Single changes in a minibinder against an S100-type calcium-binding protein

The starting design was an 82-residue minibinder that rested two helices against an S100/CaBP-9k-type calcium binding subdomain domain-containing protein from Acanthomorphata. All structures and effects on binding described here were computed, not measured.

Target sequence: MTMTDLETSMATIIAVFQKYSEREGDKHKLKKSELKDLLHDELPDLMAHVKDQAALDSLMESLDSDGDAECDFQEFMTFISMVTVCCHEFFEHEDE

Starting binder: SSPKRREARPLMRMLLVLRRMFRGAKAAGDKKGAGIAKGTTHLFYDFSSDALEDFIKEVGEEDPDAKEAMKVMAQIEEVLAQ

Structure prediction before any mutation:
């Protein structure tokens, strides 16, 4: 049975999260450094526009709901959904 | 018609979507969701505010789209202050 494009996309998102979360410590959560690496390596266009470190620090703090300096998969997916909606709004109105 | 106007409009829509997510999460008592929405809004505002300011300078503050951009920026700054 062949996976659909949507199923493949979901599997890729999971694989990307695991790629960074498996580096150190709790292999099911992203440390602050691992999340920062993920954002820079996997979302380079978004990160190229970040000018204010306070904005990045604010995002990192919001993804650390337990105060343990780590981001779980659910928090990561919440962020990804918001970014995806923002990209959808931006691409829908581009001519190219 | 203006290239800066064409860039500014989707940026404003993007920011208003994030504000709506923040307000919805807050109204639902979803503190975690509201926090993530606020942090995401901060990130997107950081890279969009210069483009909106440049657009306002180009067309002038009396332009209807420039007035909307100033209103959106004020609304986003209110989100970030909470």
């Amino acid at each position: 049975m062949t996976m659909t494009d949507l199923e493949t996309s979901m599997a890729t998102i999971i694989a990307v999260f695991q790629k960074y979360s498996e580096r150190e410590g709790d292999k099911h959560k992203l440390k602050k450094s691992e999340l920062k690496d993920l954002l820079h390596d996997e979302l380079p266009d978004l990160m190229a526009h970040v000018k204010d470190q306070a904005a990045l620090d604010s995002l990192m703090e919001s993804l650390d709901s337990d105060g343990d300096a780590e981001c779980d998969f659910q928090e990561f997916m919440t962020f990804i959904s918001m970014v995806t909606v923002c990209c959808h709004e931006f691409f829908e109105h581009e001519d190219e | 018609s203006s290239p800066k106007r064409r860039e500014a409009r989707p940026l404003m829509r993007m920011l208003l979507v994030l504000r709506r997510m923040f307000r919805g999460a807050k109204a639902a008592g979803d503190k975690k969701g509201a926090g993530i929405a606020k942090g995401t809004t901060h990130l997107f505002y950081d890279f969009s505010s210069d483009a909106l300011e440049d657009f306002i300078k180009e067309v002038g503050e009396e332009d209807p789209d420039a007035k909307e951009a100033m209103k959106v920026m004020a609304q986003i700054e209110e989100v970030l202050a909470q």

On the binder's first helix, P10, L11, M14, V17, L18 and M21 lay along the target from M82 to F90, and R13 hydrogen bonded to target H93. The second helix set I36, T40, L43, F44 and F47 against a largely hydrophobic surface that included target L46, V50, L63, F79 and M82. On that same helix, D46 hydrogen bonded to the backbone of target K51 and D52, and D50 formed a salt bridge with target K51. Each mutant was made from the running best, initially this design, and compared with it.

1. F44I, on the binder's second helix, left predicted affinity about the same. The phenylalanine had packed against target L46, V83 and C86, whereas the shorter isoleucine only grazed L46. Binder M14 picked up a contact with target F90, which may have offset the loss. The starting design remained the running best.

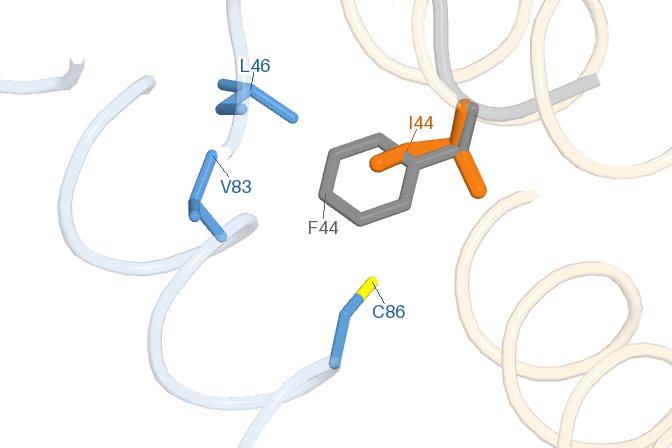
F44I beside target L46, V83 and C86, with the old side chain in gray, the new one in orange and target residues in blue. Only one of the repeated predictions is pictured each time, with dashes for its possible hydrogen bonds; the text counts only contacts that most of the models share.

2. With D50S, further along the second helix, predicted affinity was essentially unchanged. The salt bridge to target K51 disappeared, and the neutral serine hardly reached the lysine. Salt bridges open to water often contribute little, which may have been the case here. The change was not kept.

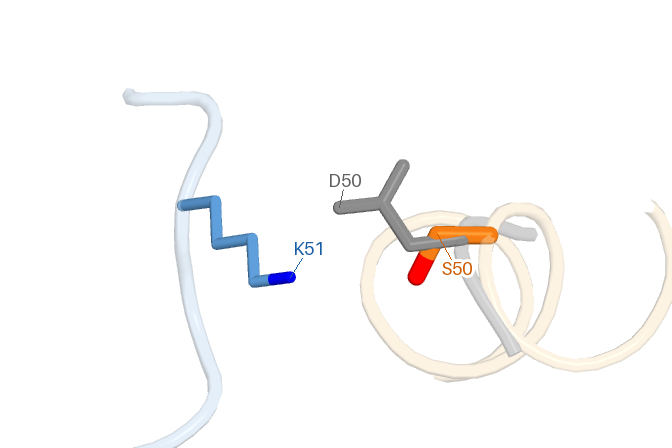
D50S shown with target K51.

3. D50G also made no appreciable difference to predicted affinity. Glycine gave up the salt bridge and had no lasting contact with the target. Elsewhere, binder H42 gained a hydrogen bond to target S58, and binder R13 stopped packing against target H93. The aspartate looked dispensable, but removing it brought no advantage, so it stayed.

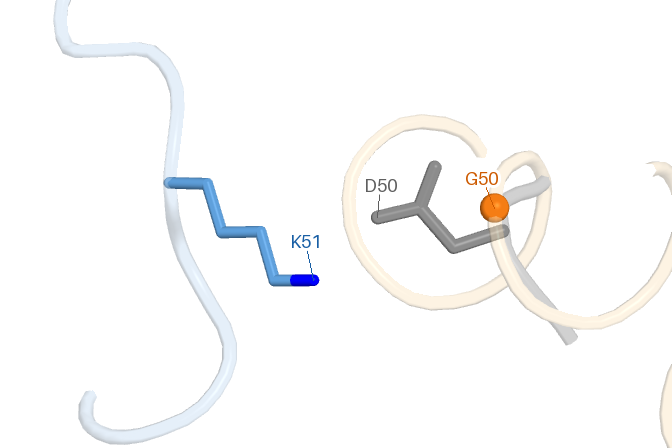
D50G next to target K51.

4. G39Y, in the middle of the second helix, gave a far lower predicted affinity. The glycine had sat just within reach of target S58, L59 and S62, and with tyrosine there the complex could not be modelled reliably. The helix probably passed too close to the target to admit an aromatic ring. Glycine was retained.

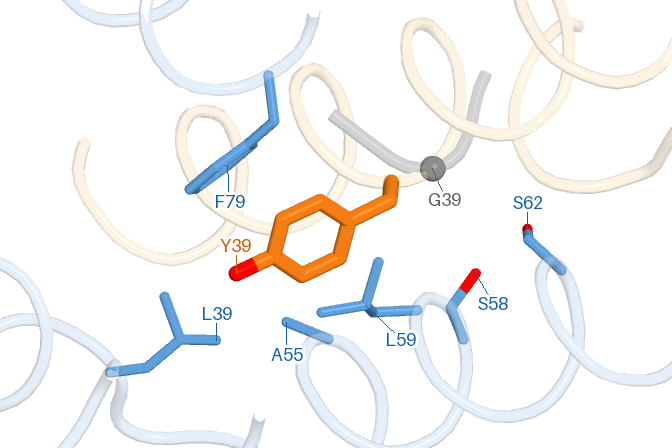
G39Y among target L39, A55, S58, L59, S62 and F79.

5. Predicted affinity for D50Q was about level with the running best. Glutamine is longer than aspartate but uncharged, and it replaced the salt bridge with only a glancing touch on target K51. Like serine and glycine, it suggested that this charge pair added little. It was not carried forward.

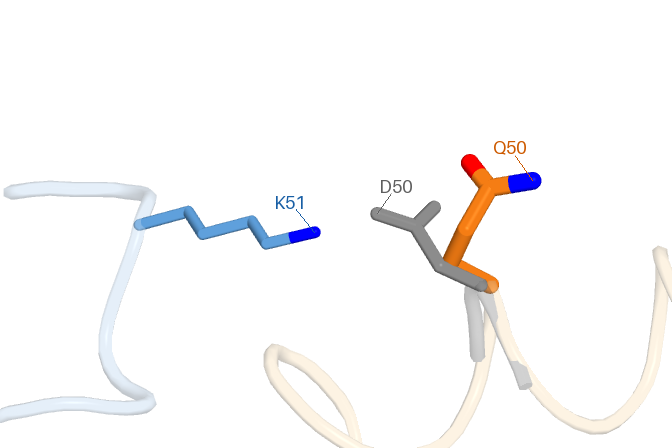
D50Q alongside target K51.

6. R13I, on the first helix, lowered predicted affinity. Arginine had both lain against target H93 and hydrogen bonded to it, while the isoleucine mutant had no dependable placement on the target. A short, branched hydrocarbon cannot donate that bond, which plausibly accounted for the drop. Arginine stayed.

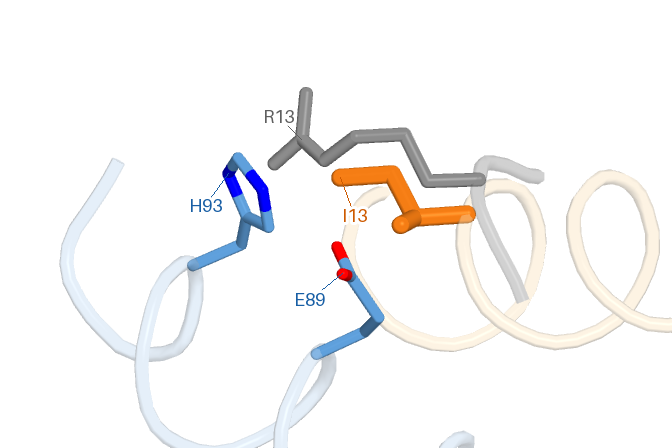
R13I with target E89 and H93.

7. For I36L, on the second helix, predicted affinity was lower. Isoleucine had nestled among target L63, E75, T78, F79 and M82, and the mutant's docking was too uncertain to read contacts from. Leucine has the same size and similar hydrophobicity but branches further from the backbone, so the site seemed sensitive to shape. The change was discarded.

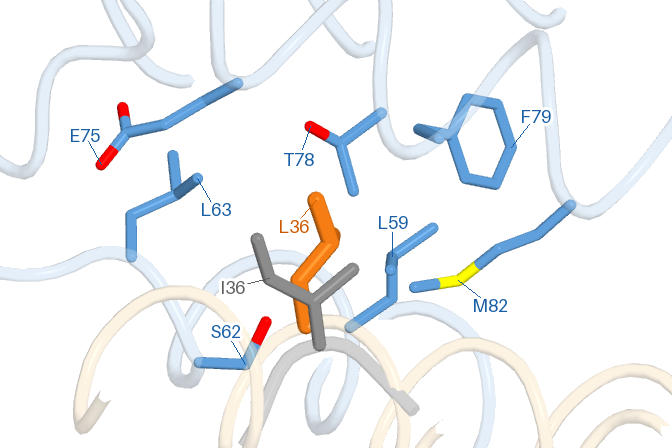
I36L surrounded by target L59, S62, L63, E75, T78, F79 and M82.

8. P10F, on the first helix, came out lower in predicted affinity. The proline had rested on target F90. Although two phenylalanines can pack well together, no convincing bound arrangement emerged for this mutant. The large ring may have crowded that part of the interface, and the running best kept its proline.

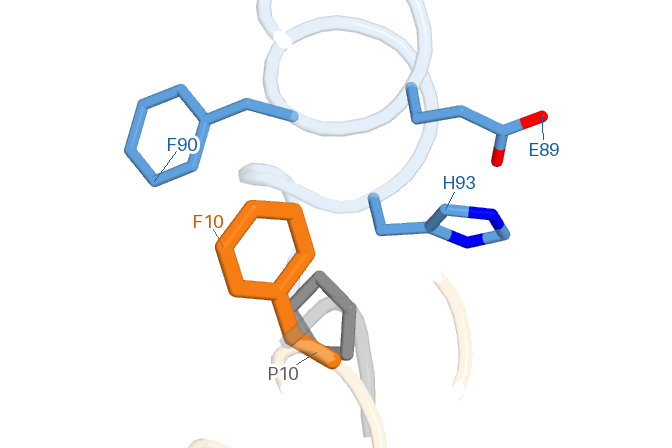
P10F near target E89, F90 and H93.

9. Predicted affinity fell with T40F, on the second helix. Threonine had fitted against target F79 and M82, and the mutant could not be positioned with any certainty. The hydrophobic surroundings might have suited phenylalanine chemically, but the space was probably too small for it. The starting design was still the running best.

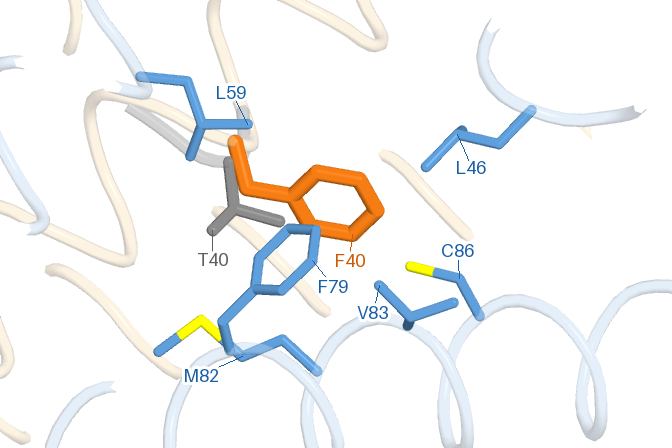
T40F facing target L46, L59, F79, M82, V83 and C86.

10. G35K, early in the second helix, raised predicted affinity. Where glycine had only brushed target S62, lysine packed against it and hydrogen bonded to the backbone of target E61. Binder H42 also gained a hydrogen bond to target S58. A positive charge likely suited this acidic stretch of the target, and lysine favors a helix more than glycine does. This mutant became the running best.

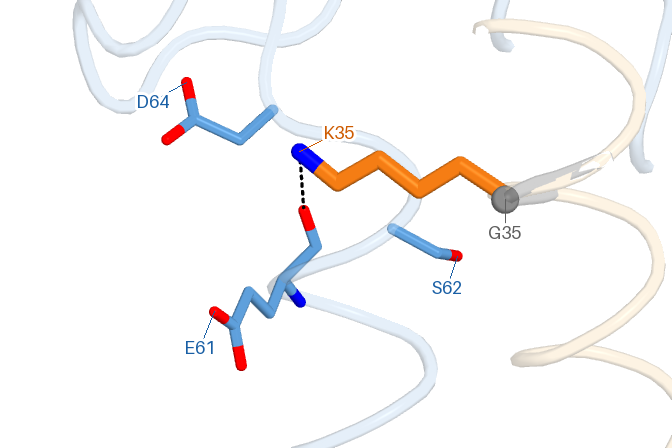
G35K with target E61, S62 and D64.

11. Adding R13E to the G35K design gave lower predicted affinity. Glutamate packed against target E89 and H93, but it lost arginine's hydrogen bond to H93 and brought a negative charge close to E89. Binder L11 also lost its contact with target F90. As with isoleucine, the missing donor probably mattered, here compounded by repulsion. The change was dropped.

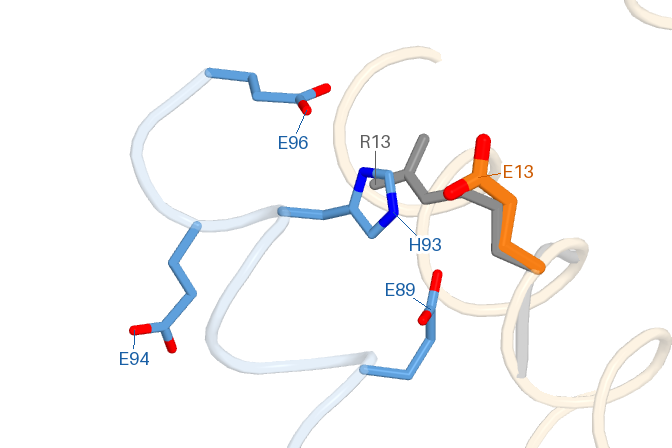
R13E beside target E89, H93, E94 and E96.

12. H42Q, on the second helix, reduced predicted affinity. Histidine had lain against target A55 and S58 and hydrogen bonded to the serine, whereas glutamine kept only the A55 contact. Binder D46 also stopped packing against target D52. Glutamine can form hydrogen bonds too, so the more rigid ring may simply have been better placed. Histidine was kept.

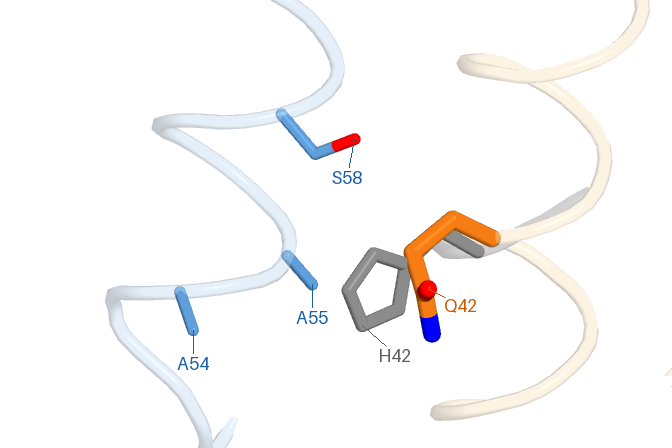
H42Q opposite target A54, A55 and S58.

13. After L18I, on the first helix, predicted affinity held about steady. Leucine had touched target C86, and isoleucine touched both C86 and M82. The extra contact brought no evident benefit, suggesting that either medium-sized hydrophobic residue served here. The G35K design remained the running best.

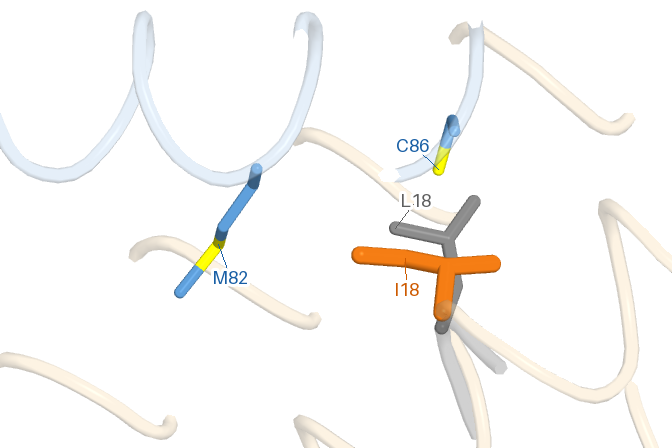
L18I against target M82 and C86.

14. I36N made predicted affinity far lower. Isoleucine had filled the site lined by target L63, E75, T78, F79 and M82, and with asparagine there was no trustworthy model of the complex. Asparagine, like leucine, lacks isoleucine's shape, and it probably paid a further price for putting a polar amide in mostly nonpolar surroundings. Isoleucine stayed.

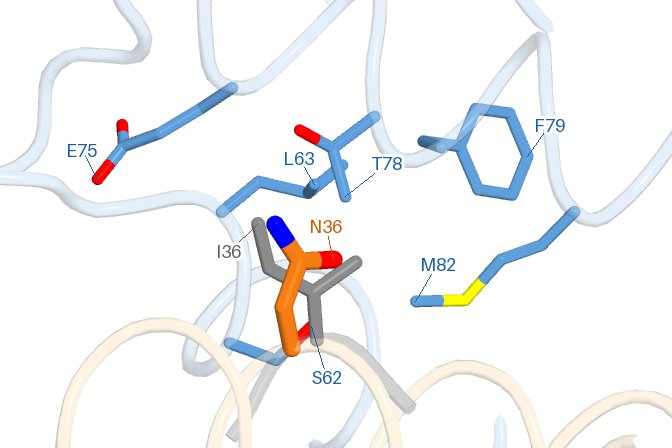
I36N among target S62, L63, E75, T78, F79 and M82.

15. With P10G, predicted affinity was higher. In the running best, proline had contacted target F90 and E94, while glycine only skimmed F90. However, binder R13 gained a hydrogen bond to the backbone of target F90, and binder K32 came to rest on target S65. Removing the proline ring may have let the first helix settle more favorably, consistent with bulky phenylalanine doing poorly there. P10G/G35K became the running best.

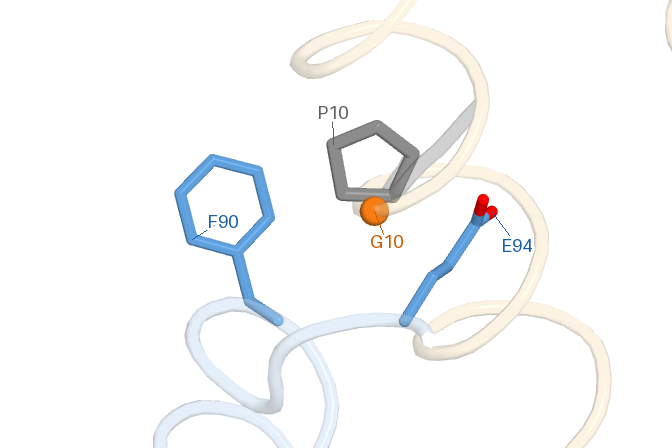
P10G with target F90 and E94.

16. R13K, made on P10G/G35K, had lower predicted affinity. Arginine had by then been hydrogen bonding to the backbone of target E89, F90 and E92, but lysine made only faint contact with E89 and E92. Binder K35 also lost a hydrogen bond to the backbone of target D64. Positive charge alone appeared insufficient, and all three replacements pointed to a need for arginine's guanidinium group, which can donate several bonds at once. The change was not kept.

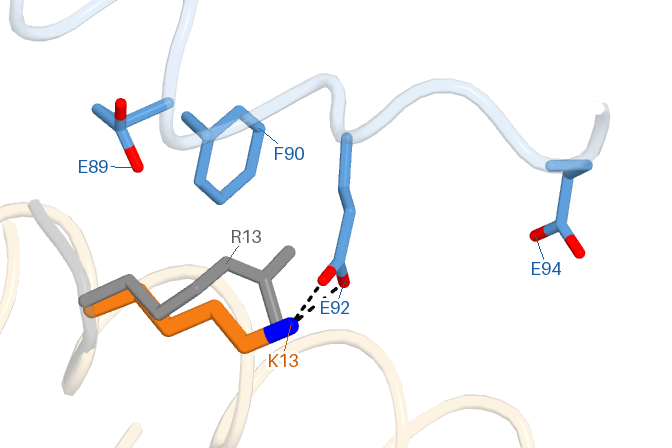
R13K near target E89, F90, E92 and E94.

17. F47A, on the second helix, led to higher predicted affinity. In the running best, phenylalanine had packed only against target H49, and alanine preserved that contact. Binder L43 gained a contact with target L56, while binder K35 lost its bond to the backbone of target D64. The smaller residue may have helped L43 seat itself, though this trade of contacts did not clearly explain the gain. The change was carried forward.

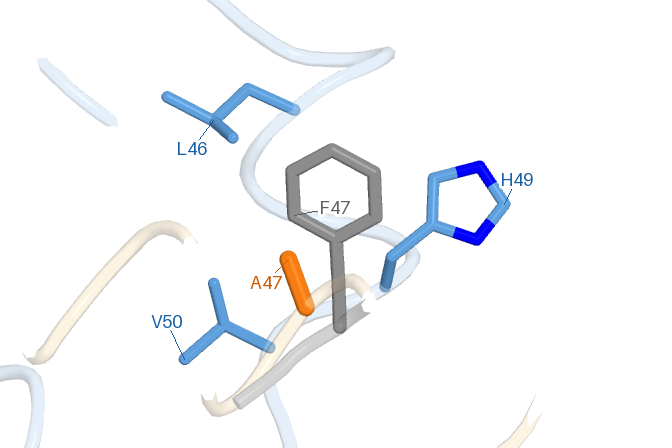
F47A beside target L46, H49 and V50.

The best design overall was P10G/G35K/F47A, with a far higher predicted affinity than the start and a confidently modelled interface.

Final binder: SSPKRREARGLMRMLLVLRRMFRGAKAAGDKKGAKIAKGTTHLFYDASSDALEDFIKEVGEEDPDAKEAMKVMAQIEEVLAQ

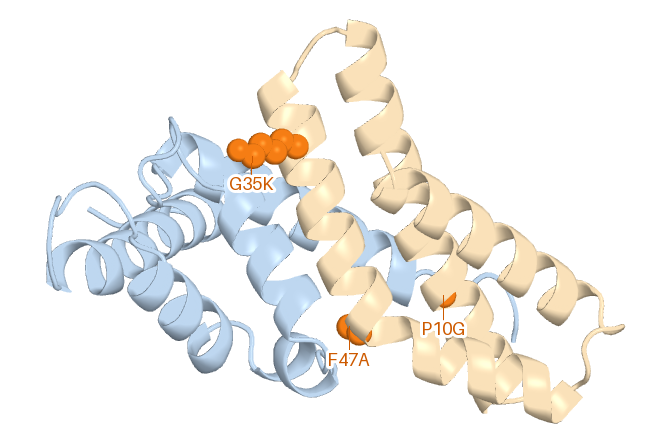
The whole final complex, with the target in pale blue, the binder in pale orange and the changed residues of P10G/G35K/F47A as orange spheres.

For this target, the predictions favored a closely fitted hydrophobic center flanked by hydrogen bonds. At the center they preferred isoleucine at binder position 36, against target L63, F79 and M82, with glycine at 39 and a compact residue such as threonine at 40. Around it they favored arginine at binder position 13 for the backbone of target E89 and F90, lysine at 35 for target E61 and S62, and histidine at 42 for target S58. Small residues did best at binder positions 10 and 47. Positions 18 and 44 tolerated isoleucine, and position 50 did not seem to need its salt bridge.

The predictions argued against aromatic bulk at binder positions 10, 39, 40 and 47, and against a polar or differently branched residue at 36. They also disfavored glutamine at 42 and every replacement tried for R13, even one that kept its charge.